Target, an IS1595 family transposase from Paenibacillus (possibly a single domain of it): METAAMSGDYESFCDRFASESACAAALFSAKWPAGFVCPRCSHTQAYALRCRRLLYECSGCGHQTSLLVGTVMEGSRTPLRKWFLAMFLISRPEKGTSAI

Starting design, a 66-residue minibinder: DFFSMFRKLIPIFLKNPELGKLFKKYIKLIDRLEESSEDDDEDIEKEALEAKKEIRKKVAKILKKQ

In silico complex, binder last:
């Protein structure tokens, strides 16, 4: 039939990271595996700011921080999905005979 | 599995600005390959492949030291 292993890896990636919100959730879990931690005061509660995606406000001290601050994605206008796709392409077991 | 590897990569990207520069370059080159059919497609693909290889090399070094 087909190369199920190749299809399975790509489909699994697409199922998990098809949207910006799915990518943001994965990044949140990686950056704060035990939940939000304010970089200024270490408080563990924050509000997600609806008007700015990926931005959180610490409920303890009012400091605003982004999921992207301190990451290589900081200041980038590139959608998270493209970053995640690049990480997927880097992580594949294929030897580098193709850029993609 | 891929998700296990991916979880290891994110902290590496958070702390390695040199790796981030290579990633930004790689993403831009891939975007150009997909959007443009310029005479320089061979040069762009070669440059993207070199960036991919360098990223994989640096990541492998970091993971081995852990």
């Amino acid at each position: 039939m087909e190369t199920a292993a190749m299809s399975g890896d790509y489909e699994s990636f697409c199922d998990r990271f098809a949207s910006e919100s799915a990518c943001a959730a994965a990044l949140f879990s990686a950056k704060w595996p035990a939940g939000f931690v304010c970089p200024r005061c270490s408080h563990t509660q924050a509000y997600a700011l609806r008007c700015r995606r990926l931005l959180y406000e610490c409920s303890g001290c009012g400091h605003q921080t982004s999921l992207l601050v301190g990451t290589v994605m900081e200041g980038s206008r590139t959608p998270l999905r493209k970053w995640f796709l690049a990480m997927f392409l880097i992580s594949r077991p294929e030897k580098g005979t193709s850029a993609i | 599995d891929f998700f296990s590897m991916f979880r290891k990569l994110i902290p590496i990207f958070l702390k390695n600005p040199e790796l981030g520069k290579l990633f930004k370059k790689y993403i831009k080159l891939i975007d150009r390959l997909e959007e443009s059919s310029e005479d320089d497609d061979e040069d762009i693909e070669k440059e993207a492949l070199e960036a991919k290889k360098e990223i994989r090399k640096k990541v492998a070094k970091i993971l081995k030291k852990q």

The site was a largely hydrophobic surface centred on the target helix running through Lys82, Trp83, Ala86, Met87 and Ile90. The binder's first helix lay against target Phe13, Phe17, Ala30 and Met87, its second covered the central helix, and its third reached the target's Gly96 to Ala99 stretch. All structures and binding outcomes here were computed, and none was measured. The starting design served as the first lead.

## Mutant 1: L9I, F13I, I30V

Together, L9I, F13I and I30V left predicted binding about level with the current lead. In the binder's first helix, Ile9 still touched target Ser91, and Ile13 met target Met87 as phenylalanine had. In the second helix, the shorter Val30 lost target Ala99 but kept Ile100. All the replacements were hydrophobic, which may explain the tolerance. They were not kept.

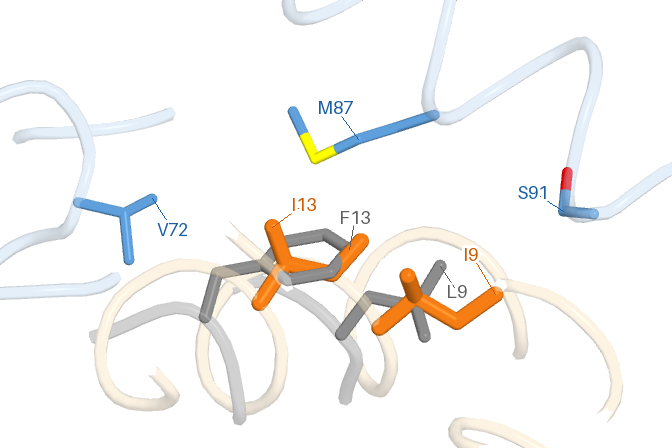
F13I and L9I near target Val72, Met87 and Ser91, with old side chains gray, new ones orange and target residues blue. Throughout, dashed lines are the polar contacts of just the one model drawn; the text counts only contacts that most of the models share.

## Mutant 2: L14F, F23Y, K53R

The mutant carrying L14F, F23Y and K53R underperformed the current lead in silico. Binder Phe14 and Tyr23 retained their predecessors' partners, and Arg53 added a salt bridge to target Glu94, so the contacts offer no clear explanation. Tyr23 may have paid for bringing a hydroxyl among target Trp83, Ala86, Met87 and Ile90, but it was not tested alone.

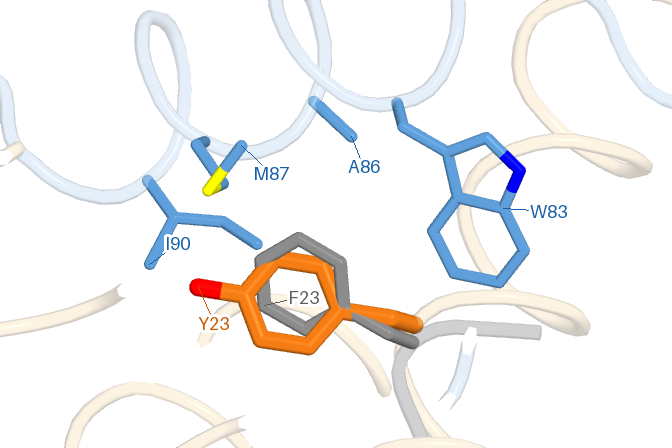
F23Y with target Trp83, Ala86, Met87 and Ile90.

## Mutant 3: F13V, I27W, I30W

Computed binding went down with F13V, I27W and I30W. Binder Val13 still reached target Met87. On the second helix, Trp27 traded target Ala86 for Thr78, while Trp30 left Ala99 and picked up Leu85 and Leu89. Two bulky rings about a turn apart may have fitted poorly against the central target helix.

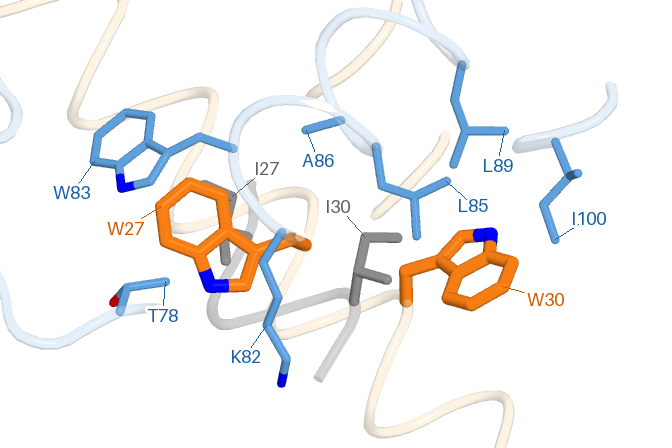
I27W and I30W among target Thr78, Lys82, Trp83, Leu85, Ala86, Leu89 and Ile100.

## Mutant 4: I30T

I30T made little difference to predicted affinity and was not adopted. Like valine before it, binder Thr30 held target Ile100 and let go of Ala99, while binder Leu33 also came against Ile100. A smaller, partly polar side chain seemed acceptable at this edge of the site.

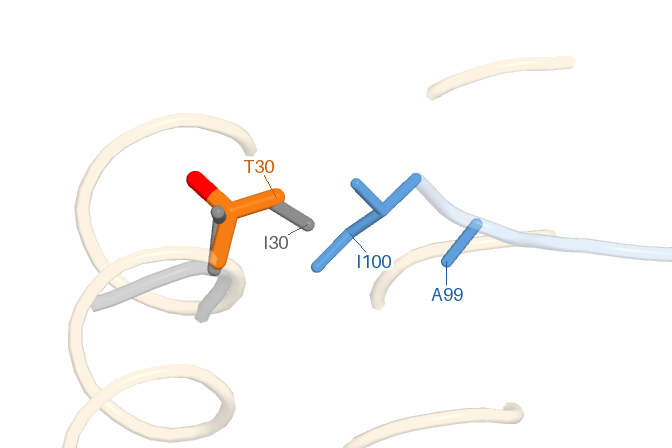
I30T beside target Ala99 and Ile100.

## Mutant 5: F3Q

With F3Q, computed binding stayed about the same, as did the lead. Binder Phe3 had rested on target Arg16, whereas glutamine found no lasting partner. Either that contact was worth little, or new ones nearby, such as binder Met5 on target Ser91, made up for it.

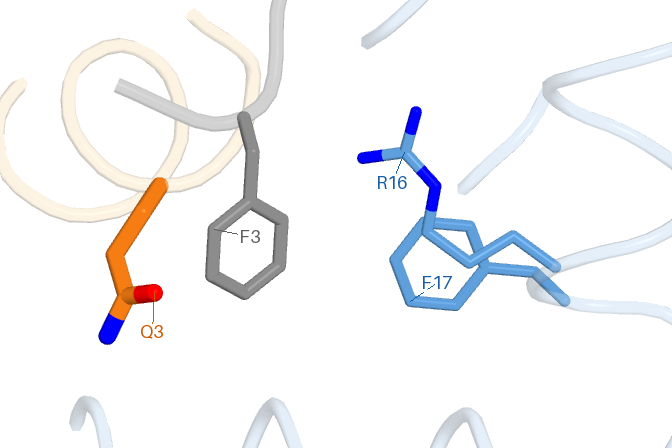
F3Q near target Arg16 and Phe17.

## Mutant 6: F23M

F23M performed on a par with the current lead in silico and was set aside. Binder Met23, in the second helix, kept target Trp83, Ala86 and Met87 but no longer reached Ile90. A flexible hydrophobic chain could apparently stand in for the phenyl ring.

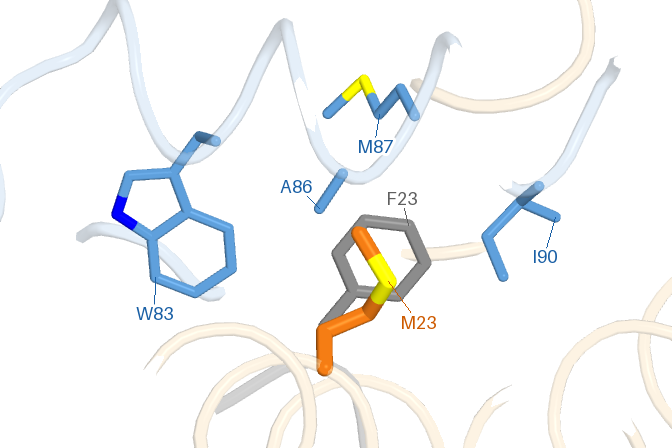
F23M against target Trp83, Ala86, Met87 and Ile90.

## Mutant 7: D31E

Predicted binding was essentially unchanged by D31E, so the lead kept its aspartate. Either acid at binder position 31 lay against target Lys82 and formed a salt bridge with it. The flexible lysine probably accommodated the extra methylene.

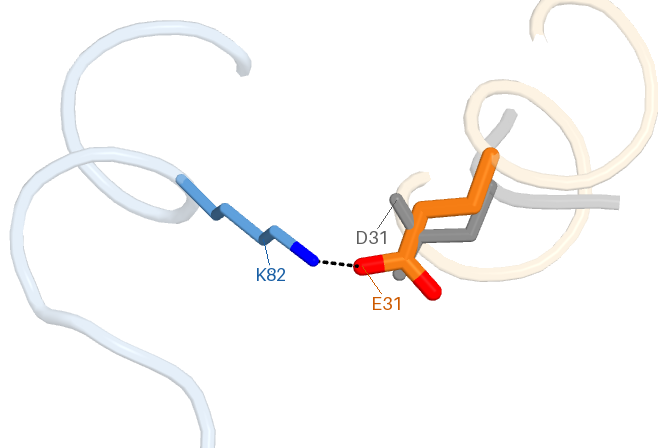
D31E with target Lys82.

## Mutant 8: F6Y

F6Y was neither a better nor a poorer predicted binder than the current lead, and was not retained. Binder Tyr6 stayed on target Phe17 but lost Phe84 and Met87. Binder Phe2 and Leu9 both gained contact with Met87, so neighbours in the first helix may have compensated.

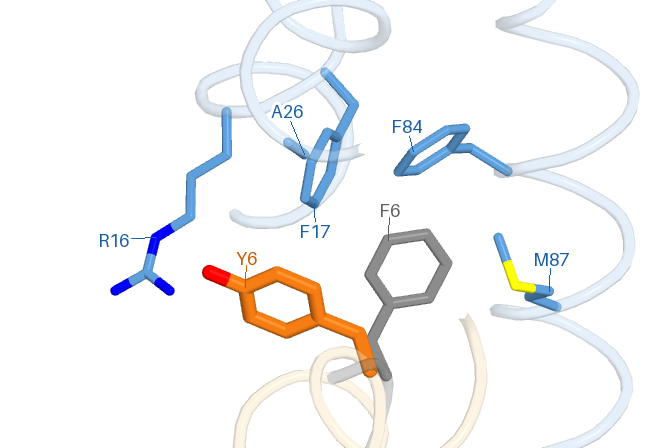
F6Y among target Arg16, Phe17, Ala26, Phe84 and Met87.

## Mutant 9: F3Q, Y26H, R56K

Combining F3Q, Y26H and R56K was predicted to weaken binding. Binder His26 preserved the hydrogen bond to the target's Ala99 backbone but lost tyrosine's packing on Ala86, Leu89 and Ile90. Binder Lys56 still touched target Ile90, without arginine's hydrogen bonds to the Ile90 and Arg92 backbone. Since F3Q alone had been neutral, these losses were the likelier causes.

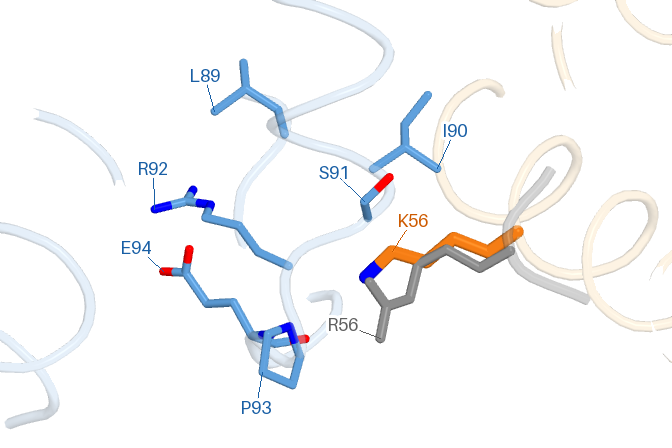
R56K beside the target segment from Leu89 to Glu94.

## Mutant 10: N16H, K52A, K53R

Predicted affinity decreased with N16H, K52A and K53R. Binder loop residue 16 only grazed target Val72 in either form. In the third helix, Ala52 gave up most of lysine's packing on target Ile90 and Ala99, along with its hydrogen bond to the Ser98 backbone, and Arg53 lost target Gly96. Binder Tyr26 also lost its hydrogen bond to Ala99, suggesting a looser hold on this whole target segment.

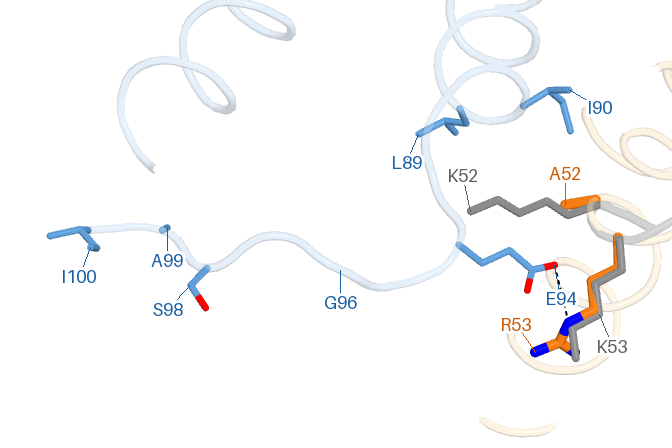
K52A and K53R near target Ile90, Glu94, Gly96, Ser98 and Ala99.

## Mutant 11: F3H

F3H left computed binding roughly where it was and was not carried forward. Binder His3 lay against target Arg16, as phenylalanine had, and added a hydrogen bond to it. Together with the glutamine result, this suggested that position 3 contributed little.

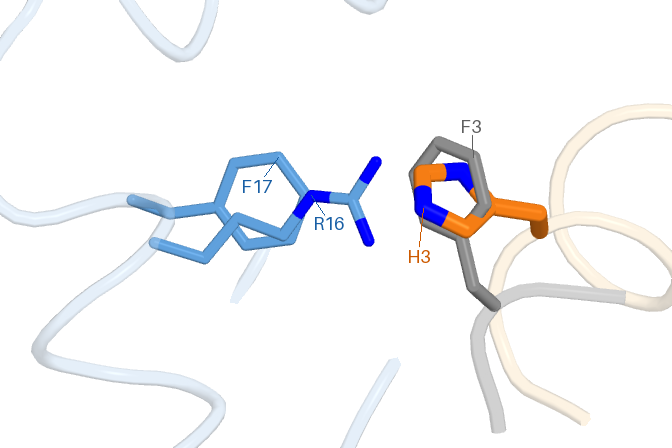
F3H near target Arg16 and Phe17.

## Mutant 12: Y26W, I27D, D31H

Y26W, I27D and D31H together made a far poorer predicted binder. No reliable binding pose emerged, so new contacts could not be assigned. The mutations enlarged binder residue 26, put a charge where Ile27 had met target Trp83 and Ala86, and removed the acid paired with target Lys82. Any of these could have unsettled the second helix.

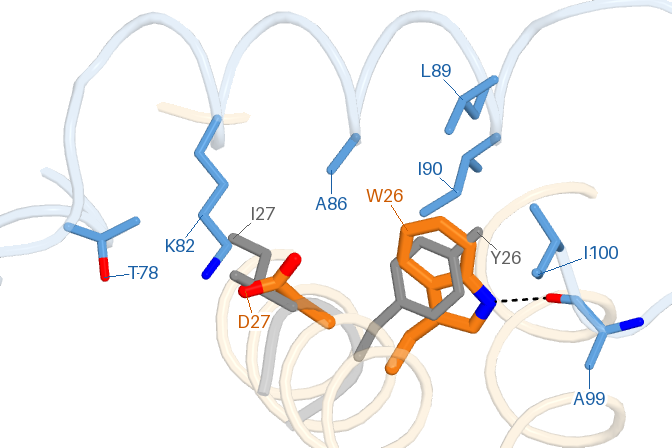
Y26W and I27D with target Thr78, Lys82, Ala86, Leu89, Ile90, Ala99 and Ile100.

## Mutant 13: F23M, K24R, L49D

The combination of F23M, K24R and L49D roughly matched the current lead in silico and did not replace it. Binder Met23 again lost target Ile90. Arg24 stayed on target Trp83 and added hydrogen bonds to the backbone of Val72 and Glu74. Binder Asp49 gave up leucine's packing on target Thr97 to Ala99 and sat near the like-charged Glu94. Gains and losses may have cancelled.

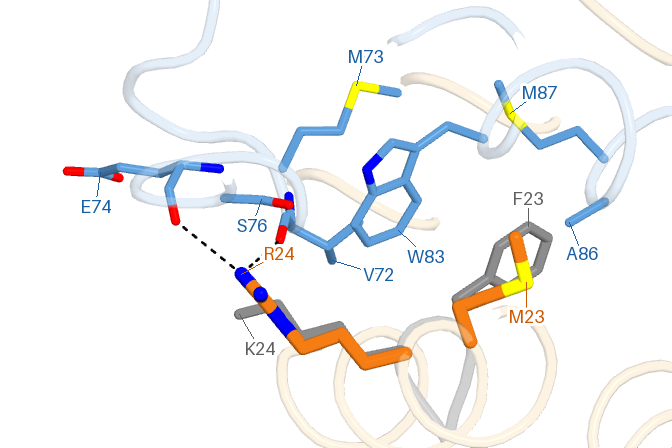
F23M and K24R with target Val72, Met73, Glu74, Ser76, Trp83, Ala86 and Met87.

## Mutant 14: F2W, F13N, K24R

F2W, F13N and K24R were together predicted to strengthen binding, and this mutant became the current lead. Binder Trp2 kept target Phe13 and Phe88 and spread onto Asp9, Ser12 and Arg92. Binder Asn13 left target Met87, which binder Leu9 now touched. Arg24 stayed on target Trp83 and hydrogen-bonded to the Glu74 backbone. The broader ring and added hydrogen bond were plausible contributors, but none of the mutations was tested alone.

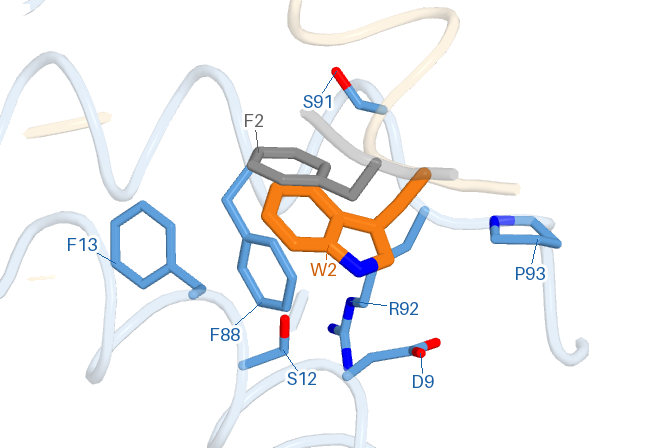
F2W among target Asp9, Ser12, Phe13, Phe88, Ser91, Arg92 and Pro93.

## Mutant 15: L19F, L33I, I55V

Against the new lead, L19F, L33I and I55V lowered computed binding. Binder residues 19, 33 and 55 still met target Val72, Ile100 and Ile90, respectively, so their own contacts did not explain the drop. Binder Trp2, however, lost target Asp9, Ser12 and Arg92, perhaps reflecting a shift in how the binder sat.

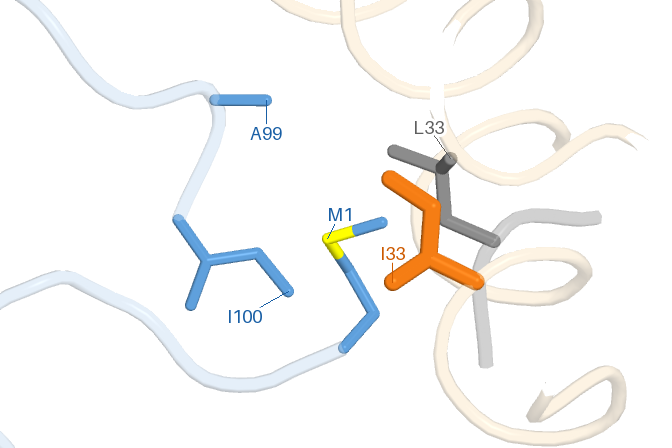
L33I near target Met1, Ala99 and Ile100.

## Mutant 16: F23W

Predicted affinity increased greatly with F23W, which joined the current lead. Binder Trp23 touched target Trp83, Ala86, Met87 and Ile90, just as phenylalanine had. Elsewhere, binder Pro17 settled on target Gly70 and Thr71, and binder Ile30 regained Ala99. The larger indole probably covered this central hydrophobic patch more fully than phenylalanine, methionine or tyrosine had.

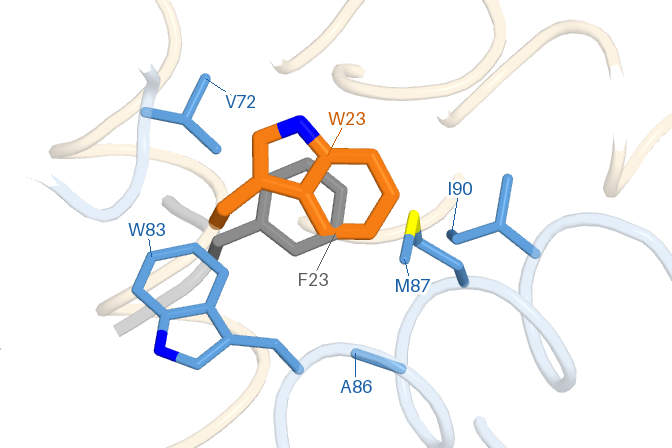
F23W against target Val72, Trp83, Ala86, Met87 and Ile90.

## Mutant 17: E45G, L49D, K53R

The third-helix mutations E45G, L49D and K53R yielded a poorer predicted binder than the current lead. Binder Glu45 had hydrogen-bonded to the target's Ala99 backbone, Leu49 had covered Thr97 to Ala99, and Lys53 had brushed Gly96. None of the replacements held a stable contact. Binder Tyr26 and Lys52 also lost their hydrogen bonds to this segment, which again appeared to have been released.

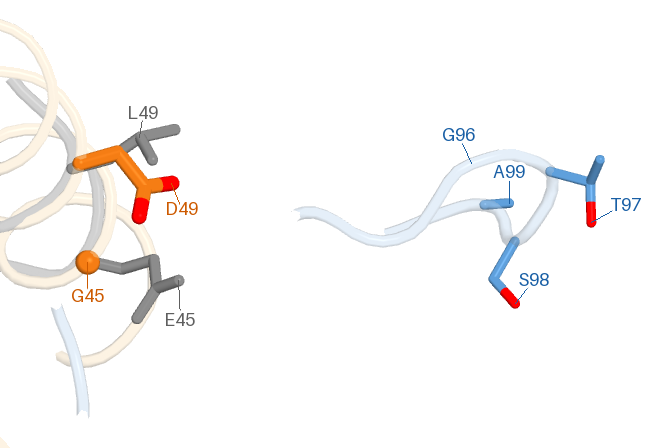
L49D and E45G beside target Gly96, Thr97, Ser98 and Ala99.

## Mutant 18: F3V, M5H, L14D

Computed binding went down sharply with F3V, M5H and L14D. Binder Val3 lost target Arg16, and His5 scarcely reached target Ser91. Asp14 abandoned leucine's contacts with target Ala30, Lys31 and Thr71. Position 3 had tolerated other changes, so a charge replacing hydrophobic packing at position 14 was a likely culprit, though it was not isolated.

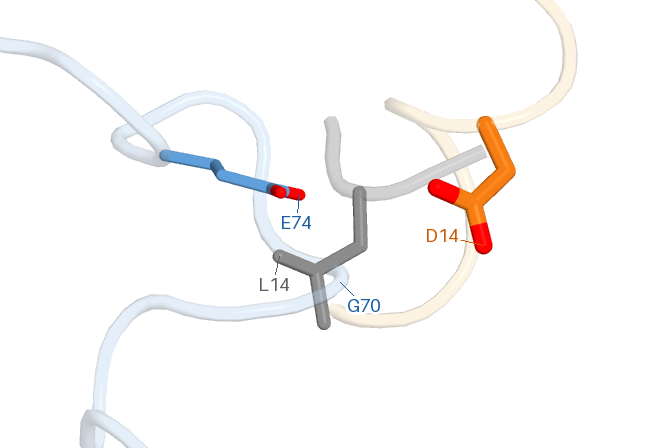
L14D near target Gly70 and Glu74, with the previous binder overlaid on the new pose.

## Mutant 19: L14M

L14M underperformed the current lead in silico. Binder Met14 kept target Ala30, Lys31 and Thr71 and even added Leu27, so lost contacts were not the explanation. Leucine's compact, branched shape may have suited this spot better, consistent with the declines in mutants containing phenylalanine or aspartate here.

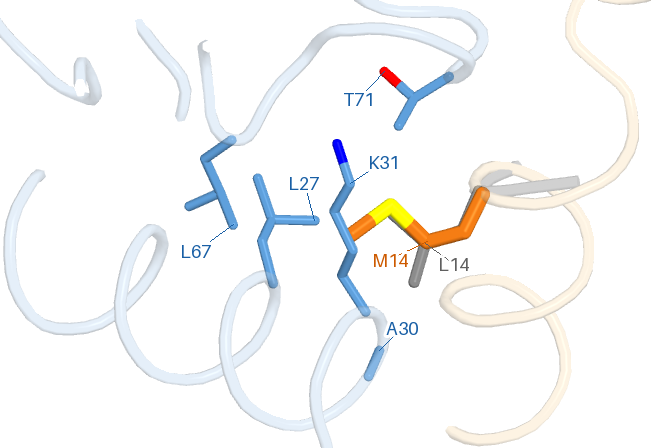
L14M among target Leu27, Ala30, Lys31, Leu67 and Thr71.

## What the predictions favored

The best design was mutant 16, carrying F2W, F13N, F23W and K24R: DWFSMFRKLIPINLKNPELGKLWRKYIKLIDRLEESSEDDDEDIEKEALEAKKEIRKKVAKILKKQ

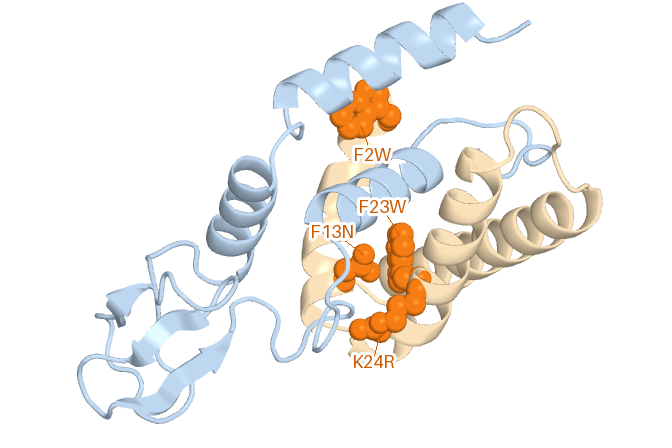
The final complex, with the target pale blue, the binder pale orange and side chains that differ from the start shown as orange spheres.

This design was a far better predicted binder than the start, and its interface was modelled with confidence. The clearest preference was for a large hydrophobic ring, tryptophan, at binder position 23, over target Trp83, Ala86, Met87 and Ile90. Binder Tyr26 and Ile27 extended that packing, with an acid at position 31 pairing with target Lys82. In the first helix, the predictions favored leucine at position 14, against target Ala30, Lys31 and Thr71. Binder Trp2, Asn13 and Arg24 were favored as a set.

The best models also used long side chains to hold exposed target backbone: binder Arg24 at Val72 and Glu74, Arg56 at Ile90 and Arg92, and Glu45 and Lys52 at Ala99 and Ser98. Binder position 3 accepted polar replacements, and position 30 accepted smaller ones.

The predictions disfavored methionine at binder position 14. On the less direct evidence of combined mutations, they also argued against acids at positions 14 and 27, paired tryptophans at 27 and 30, and trimming the side chains that held the target's Ile90 to Ala99 segment.